# Designing a minibinder for a Bradyrhizobium HEAT repeat domain-containing protein

Target sequence: MGKLNDADERVRCSALHTLACDRCKEGACKPEEGEVLPKAIRLLARDPDAHVRAMAIEVVGQFVHTNALAAAAVSAAQQDDENSTVRKKAGWYVPGGPIYRRTKPRLGTIGAEQSR

Starting binder: SRRRRRERMKAEILERMRERVRRVADRVGPVSEEVFNELYDAFVERFEEFFDEVMGDDDDDDDFFLADNMDSIMNAAMDIFLEIWEERERRAR

This is the structural model for those sequences.
């Protein structure tokens, strides 16, 4: 079912928030990349509601280190989004941005164990 | 004012982060209170630099932006603490 396709922007935003839910490295529940990421990229690029686009960055941003399409999508949003808040948030996740630089993948099991 | 809201947000994030990084330290370490305080102080210093970079120019106008992005900032902050932890472990070898 496509809560991400719902007519109501609040439903789409809530669905994105839930998908981004593995915050603070306390759990292992990351969205499945193959199914979720393409949908989040589409929402970031095309959703009419700025709050939905900003929340899509939360999902897309989880993949910027390992997926070139994710990195390209946040870079495009930083450059082209009409909303200044979306541009600023995207800038956190582009290569070289403050979040990007501090969230590089860690080697070994320590990172995964600590995030639990 | 915006600067005052920024300082309140920073203080709230640091308070929440102290609890979270302590839980991680207890799980992975554990370490003495003295060692934890050393790690936390280093974390605060790096976090404040990070927070300034994230918040940037005071021209940002959207209160929604500040409130709704706390989770993003806290997730990245945990990685700052983990980097400090890993640096300490490398030196201890």
């Amino acid at each position: 079912m496509g809560k991400l396709n719902d007519a109501d922007e609040r439903v789409r935003c809530s669905a994105l928030h839930t998908l981004a839910c593995d915050r603070c490295k306390e759990g292992a529940c990351k969205p499945e990349e193959g199914e979720v990421l393409p949908k989040a990229i589409r929402l970031l690029a095309r959703d009419p509601d700025a709050h939905v686009r900003a929340m899509a960055i939360e999902v897309v941003g989880q993949f910027v280190h390992t997926n070139a399409l994710a990195a390209a999508a946040v870079s495009a949003a930083q450059q082209d989004d009409e909303n200044s808040t979306v541009r600023k948030k995207a800038g956190w996740y582009v290569p070289g941005g403050p979040i990007y630089r501090r969230t590089k993948p860690r080697l070994g099991t320590i990172g995964a164990e600590q995030s639990r | 004012s915006r600067r005052r809201r920024r300082e309140r947000m920073k203080a709230e994030i640091l308070e929440r982060m102290r609890e979270r990084v302590r839980r991680v330290a207890d799980r992975v370490g554990p370490v003495s209170e003295e060692v934890f305080n050393e790690l936390y102080d280093a974390f605060v210093e790096r976090f404040e630099e990070f927070f300034d970079e994230v918040m940037g120019d005071d021209d940002d106008d959207d209160d929604f932006f500040l409130a709704d992005n706390m989770d993003s900032i806290m997730n990245a902050a945990m990685d700052i603490f983990l980097e400090i932890w890993e640096e300490r472990e490398r030196r201890a070898r």

Every structure and binding outcome here is computed, and none was measured.

## Candidate 1

Weaker or stronger: the binder with V54L, A76P and W85F?

Prediction: Weaker, so the starting binder remains the running best.

L54 keeps valine's contacts with target W92 and P98 and also reaches I99. P76 still touches target I99, but proline may distort the binder's third helix: the pose shifts, and binder D79, L82 and E83 lose contacts with target R106. Position 85 has no lasting contact either way.

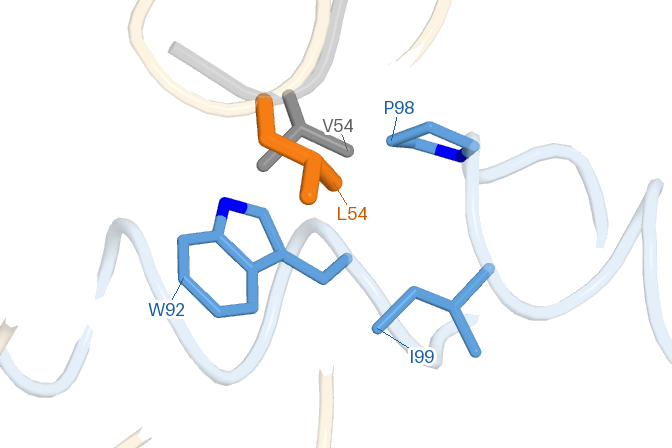
V54L beside target W92, P98 and I99, with the old side chain gray, the new one orange and target residues blue. In every panel, a dashed line is a polar contact in that particular model; the description keeps to bonds found in a majority of the models.

## Candidate 2

Do V54L and D68V make the binder bind the target better?

Prediction: No, it binds worse, and both swaps are dropped.

In the binder's loop, V68 gains contacts with target H51, A54 and K89, while L54 matches valine's. However, the pose moves, separating binder F50 from target I99 and breaking binder E53's salt bridge to target R102. These losses may outweigh the gains.

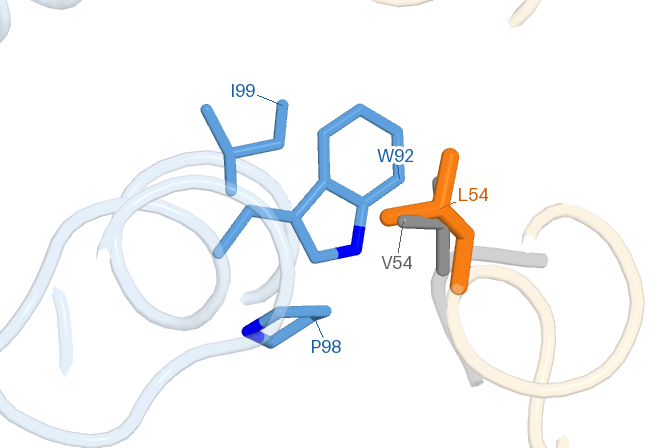
V54L with target W92, P98 and I99.

## Candidate 3

Does the F64Q, D71I, E89D variant gain or lose affinity compared with the running best?

Prediction: It loses affinity and is set aside.

On the third helix, I71 settles against target H17, A20, C21 and E58, where aspartate only grazed H17. In the loop, polar Q64 gives up phenylalanine's packing on target H51. Position 89 stays off the interface. The contacts do not single out a cause.

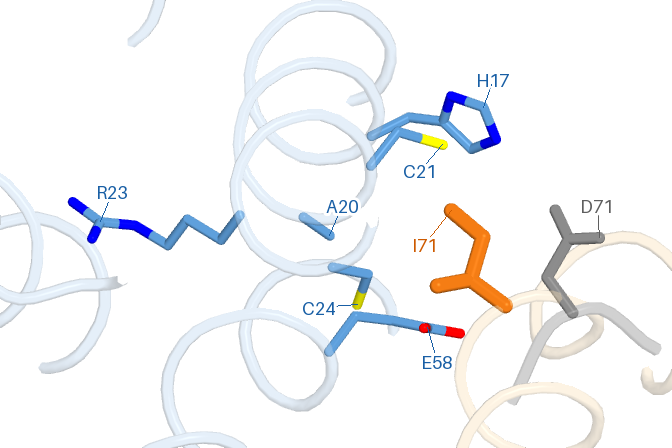
D71I among target H17, A20, C21 and E58.

## Candidate 4

Weaker or stronger: the binder with R27P, E49R and A76D?

Prediction: Much weaker, and no swap is kept.

No reliable binding arrangement emerges, so explanations are tentative. D76 puts a charge where alanine met hydrophobic target I99, and P27 could disrupt the binder's first helix. The original R27 and E49 had little or no contact with the target.

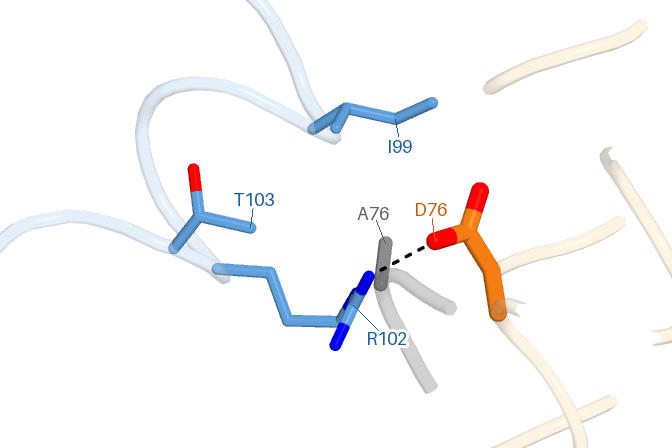
A76D near target I99, R102 and T103.

## Candidate 5

Do N69S and N75R improve binding?

Prediction: Yes, binding goes up, and this becomes the running best.

Both sit on the third helix. N75 only brushed the target, whereas the long, positive R75 forms a salt bridge with target E58, hydrogen-bonds to A20's backbone and rests against Q62. S69 stays against target W92 but loses asparagine's hydrogen bond to K89. Arginine plausibly drives the gain, though the swaps arrive together.

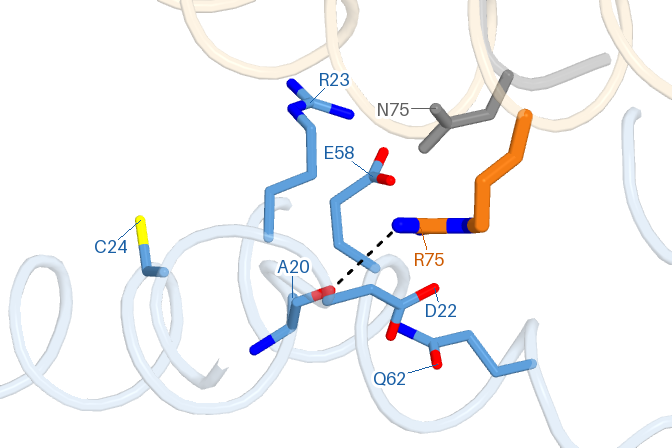
N75R with target A20, D22, E58 and Q62.

## Candidate 6

Does the D52E, S72A variant gain or lose affinity?

Prediction: Neither; affinity is about conserved, and the running best stands.

Without serine's hydroxyl, A72 on the third helix cannot hydrogen-bond to target E58, suggesting that this bond is dispensable. Position 52, on the second helix, holds no contact with either acidic side chain.

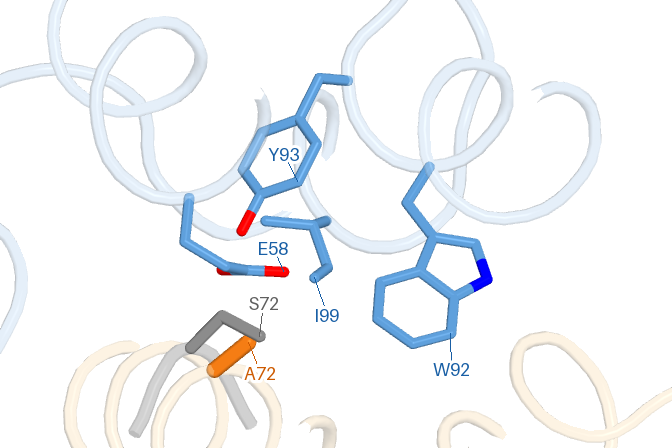
S72A near target E58, W92, Y93 and I99.

## Candidate 7

Weaker or stronger: the binder with F64Y and A76G?

Prediction: Neither, so the swaps are not kept.

F64 lies against target A50, H51, A54 and T85, and tyrosine retains only H51. G76 lacks the methyl group that met target I99. Both contacts seem able to shrink at little cost, although gains elsewhere, such as binder V24 against target E113, may compensate.

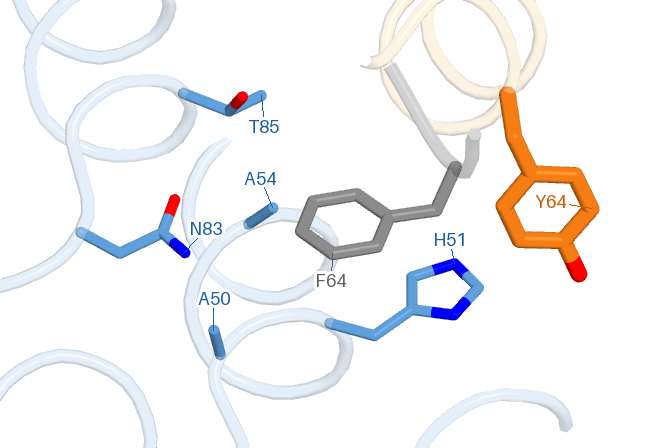
F64Y beside target A50, H51, A54 and T85.

## Candidate 8

Do M55D and R75N make the binder bind better?

Prediction: No, it binds worse, and the running best is unchanged.

Returning to N75 removes arginine's contacts with target A20, E58 and Q62. On the second helix, D55 preserves the backbone hydrogen bond to target K88. This supports a role for R75, though the added negative charge at 55 could also matter.

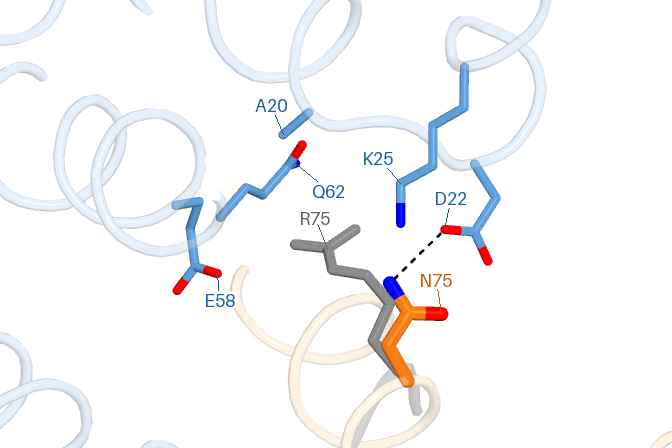
R75N near target A20, D22, E58 and Q62.

## Candidate 9

Does the V54L, F64I, E83D variant gain or lose affinity?

Prediction: Neither; affinity holds roughly level, and nothing carries forward.

L54 extends to target I99, and D83 on the third helix pairs with target R102 as well as R106. Meanwhile, I64 loses most of the aromatic ring's packing, and binder E53 loses its salt bridge to target R102. The changes may cancel.

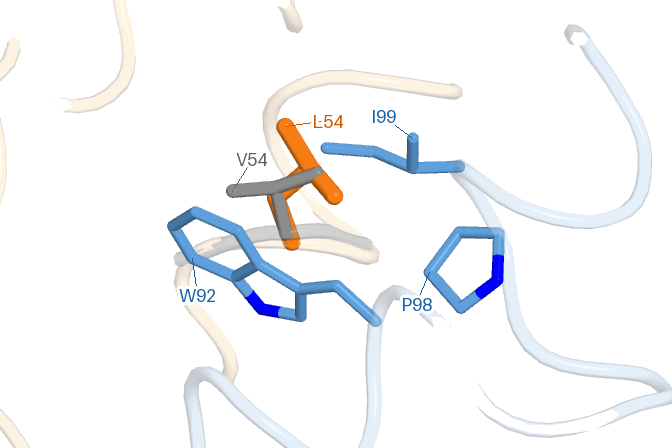
V54L against target W92, P98 and I99.

## Candidate 10

Weaker or stronger: the binder with V54L, A67M and D79G?

Prediction: Stronger, and all three swaps enter the running best.

The longer L54 adds target I99 to its contacts with W92 and P98. In the loop, M67 reaches target H51, where alanine had no lasting contact. G79 surrenders aspartate's salt bridge to target R106 and its packing on T103, but keeps the backbone hydrogen bond to R106. Extra nonpolar contact may explain the gain, though no swap can be credited alone.

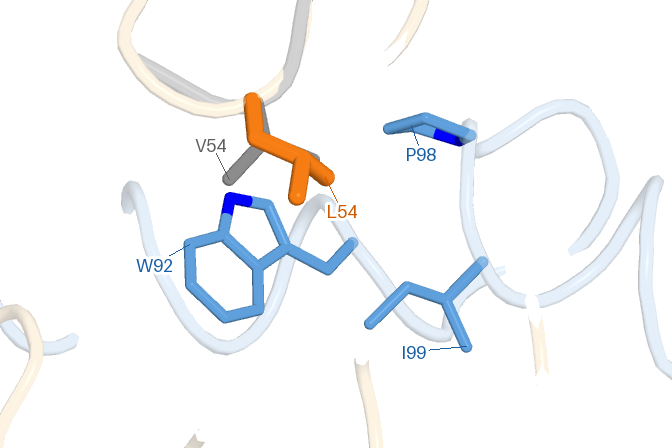
V54L alongside target W92, P98 and I99.

## Candidate 11

Do F50L, L54V and E83D improve binding?

Prediction: No, binding stays about the same, so the running best stands.

On the second helix, the smaller L50 and V54 both lose target I99 but still cover P98 and, between them, W92 and R102. D83 forms a salt bridge with target R106, perhaps making up the difference. Leucine at 54 does not appear essential.

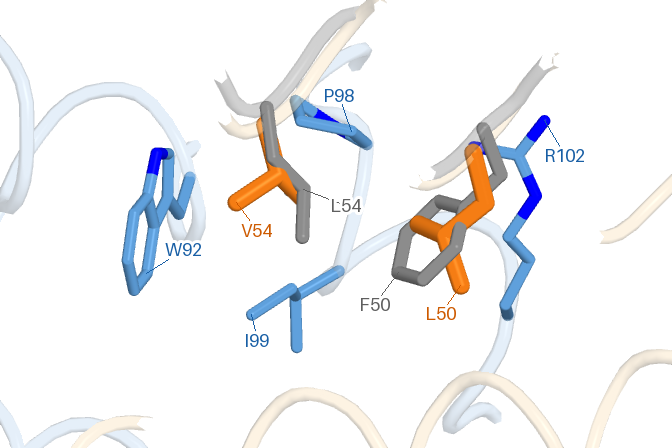
L54V and F50L with target W92, P98, I99 and R102.

## Candidate 12

Does the M55Q, M67T, D71F variant gain or lose affinity?

Prediction: Neither; affinity is largely conserved, and the swaps are left out.

Q55 keeps the hydrogen bond to target K88, which uses the binder's backbone. T67 loses target H51. F71 trades a hydrogen bond to target D22's backbone for packing on C21 and R23, and removes a negative charge near D22, which may offset the losses.

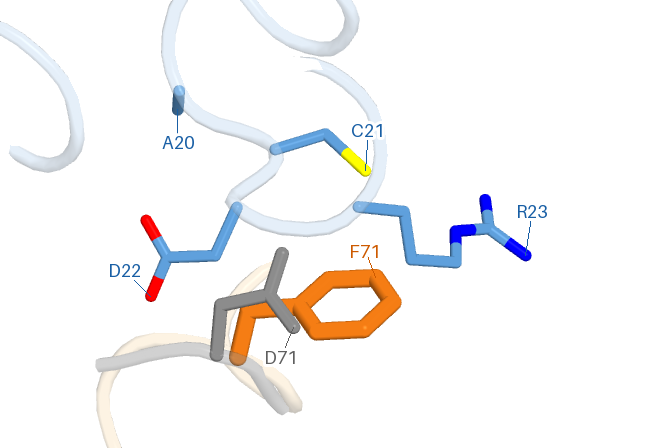
D71F beside target C21, D22 and R23.

## Candidate 13

Weaker or stronger: the binder with M67Y, D68K and S69T?

Prediction: Neither, and the running best is retained.

Y67 takes over methionine's contact with target H51. K68 still lies against target H17 and M55 but loses the hydrogen bond to H17. T69 stays on target W92 without serine's bonds to E58 and K89. Packing may matter more here than these hydrogen bonds.

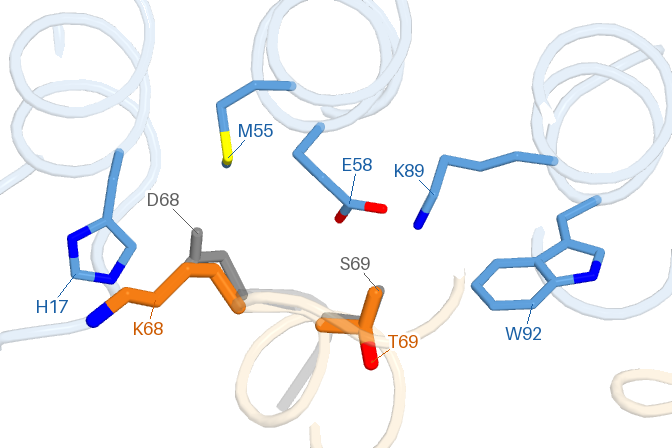
D68K and S69T with target H17, M55, E58, K89 and W92.

## Candidate 14

Do A76P and W85F make the binder bind better?

Prediction: No, it binds far worse, and both are discarded.

P76 still meets target I99, while position 85 loses only a glancing contact with target I110. Binder loop residues F64, F65 and L66 lose contacts with target V86, K89 and W92, respectively. Proline lacks the backbone NH a helix needs, making it the likelier cause, but replacing W85 could also disturb the binder's fold.

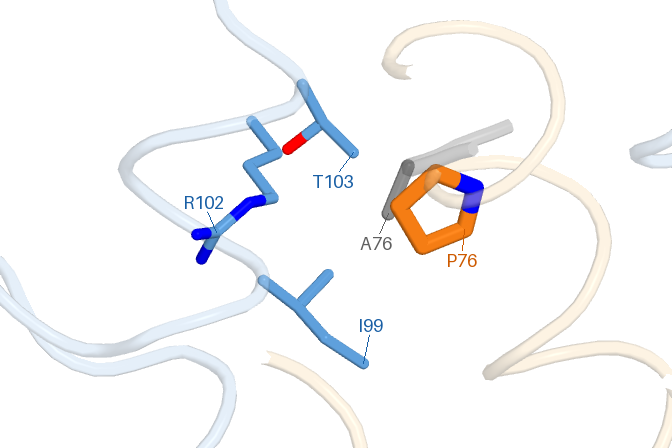
A76P near target I99, R102 and T103.

## Candidate 15

Does the D61H, D62L, F64D variant gain or lose affinity?

Prediction: Neither; affinity changes little, and the swaps are not adopted.

H61 loses the salt bridge to target K88. L62 exchanges hydrogen bonds to target N83 and T85 for packing on T85, K88 and W92. D64 gives up phenylalanine's broad contact, but binder F65 now covers target H51 and A54. The loop seems able to rearrange and compensate.

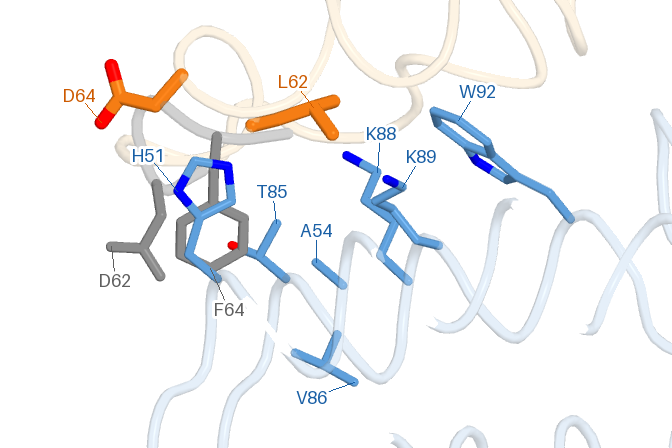
F64D and D62L with target H51, A54, T85, K88 and W92.

## Candidate 16

Weaker or stronger: the binder with F65Y, S69M and A76Y?

Prediction: Much weaker, so none is kept.

Y65 leaves target K88, K89 and W92 for H51, keeping T85. M69 retains target W92 but loses serine's hydrogen bonds. Y76 adds target Y93 and T103, yet the pose shifts and the binder's first helix loses contacts with target I110 and E113. A bulky ring at 76 may wedge the partners apart.

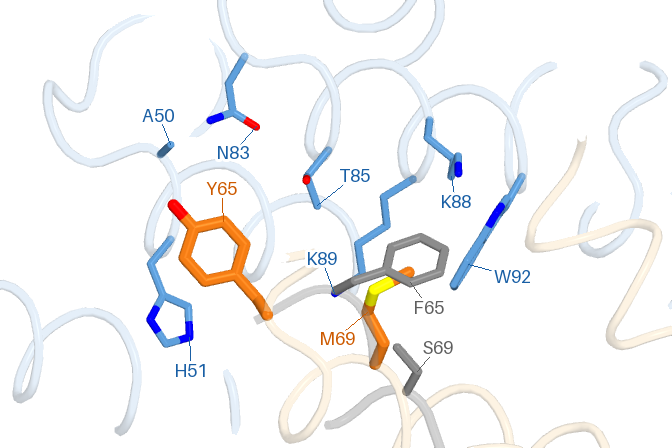
F65Y and S69M near target H51, T85, K88, K89 and W92.

## Candidate 17

Do L66I, D71I and A76W improve binding?

Prediction: No, binding falls sharply, and the running best stays.

I66 loses target W92, and I71 loses target D22. Like tyrosine, W76 hydrogen-bonds to target Y93 and lies against I99 and T103. Again the binder shifts, with R27 and V28 losing target E113 and I110. The repeat with different accompanying swaps suggests that position 76 has little room.

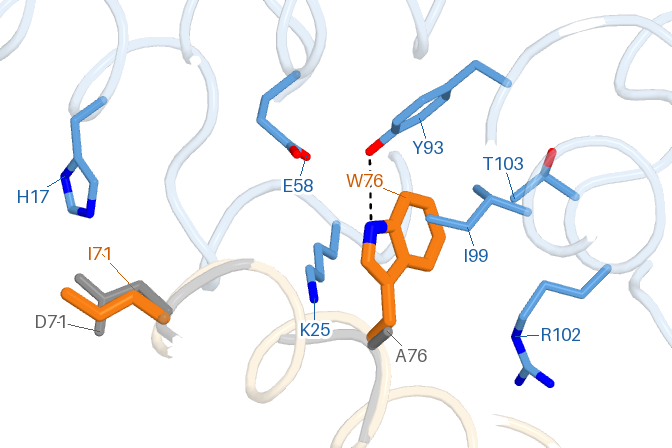
A76W and D71I with target H17, Y93, I99 and T103, the old binder overlaid on the new pose.

## Candidate 18

Does the E53D, I80M, L82A variant gain or lose affinity?

Prediction: It loses affinity and is not carried forward.

One carbon shorter than glutamate, D53 loses both salt bridges to target R101 and R102, along with packing on P98. On the third helix, A82 keeps target I110 but loses R106 and Q114, while M80 preserves the contact with R102. Lost reach at 53, 82 or both is the likely cause.

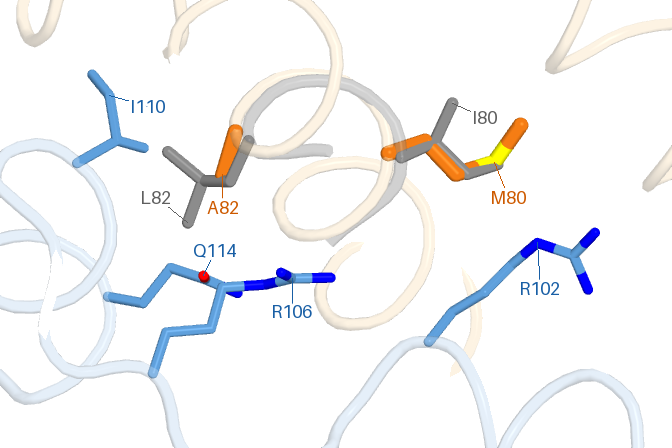
L82A and I80M with target R102, R106, I110 and Q114.

## What this target wants from a binder

The overall best is candidate 10, carrying V54L, A67M, N69S, N75R and D79G. It is predicted to bind far better than the starting binder, with a confidently modelled interface.

Final binder: SRRRRRERMKAEILERMRERVRRVADRVGPVSEEVFNELYDAFVERFEEFFDELMGDDDDDDDFFLMDSMDSIMRAAMGIFLEIWEERERRAR

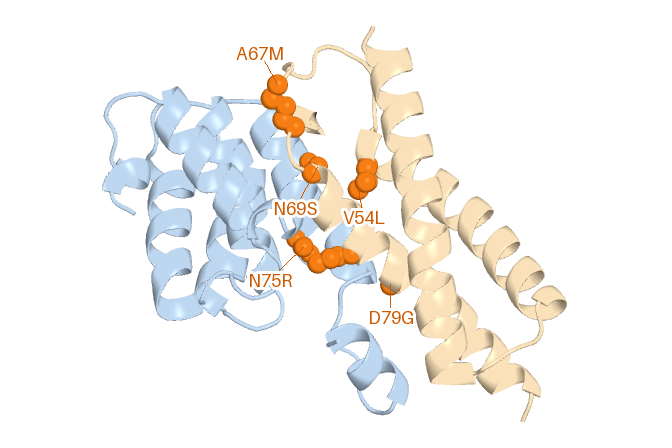
The final complex, with the target pale blue, the binder pale orange and side chains that differ from the start as orange spheres.

Because the swaps come in groups, preferences at single positions are inferences. The predictions favor hydrophobic side chains at binder positions 50 and 54, covering target W92, P98 and I99. They also favor side chains with reach: E53 toward target R101 and R102, R75 toward the acidic patch around target D22 and E58, and L82 against target R106, I110 and Q114. Binder E86 adds a salt bridge to target R106, though it is never varied.

The binder's loop covers the region around target H51, T85 and W92 with nonpolar residues at 64 to 67, and tolerates several substitutions. Individual side-chain hydrogen bonds at 68, 69 and 72 appear optional.

Above all, the predictions favor a small residue at binder position 76, facing target I99: alanine fits and glycine is tolerated. Avoid proline, aspartate and large aromatics there, and be wary of new contacts that come with a shifted pose, since every such candidate is predicted to bind more weakly.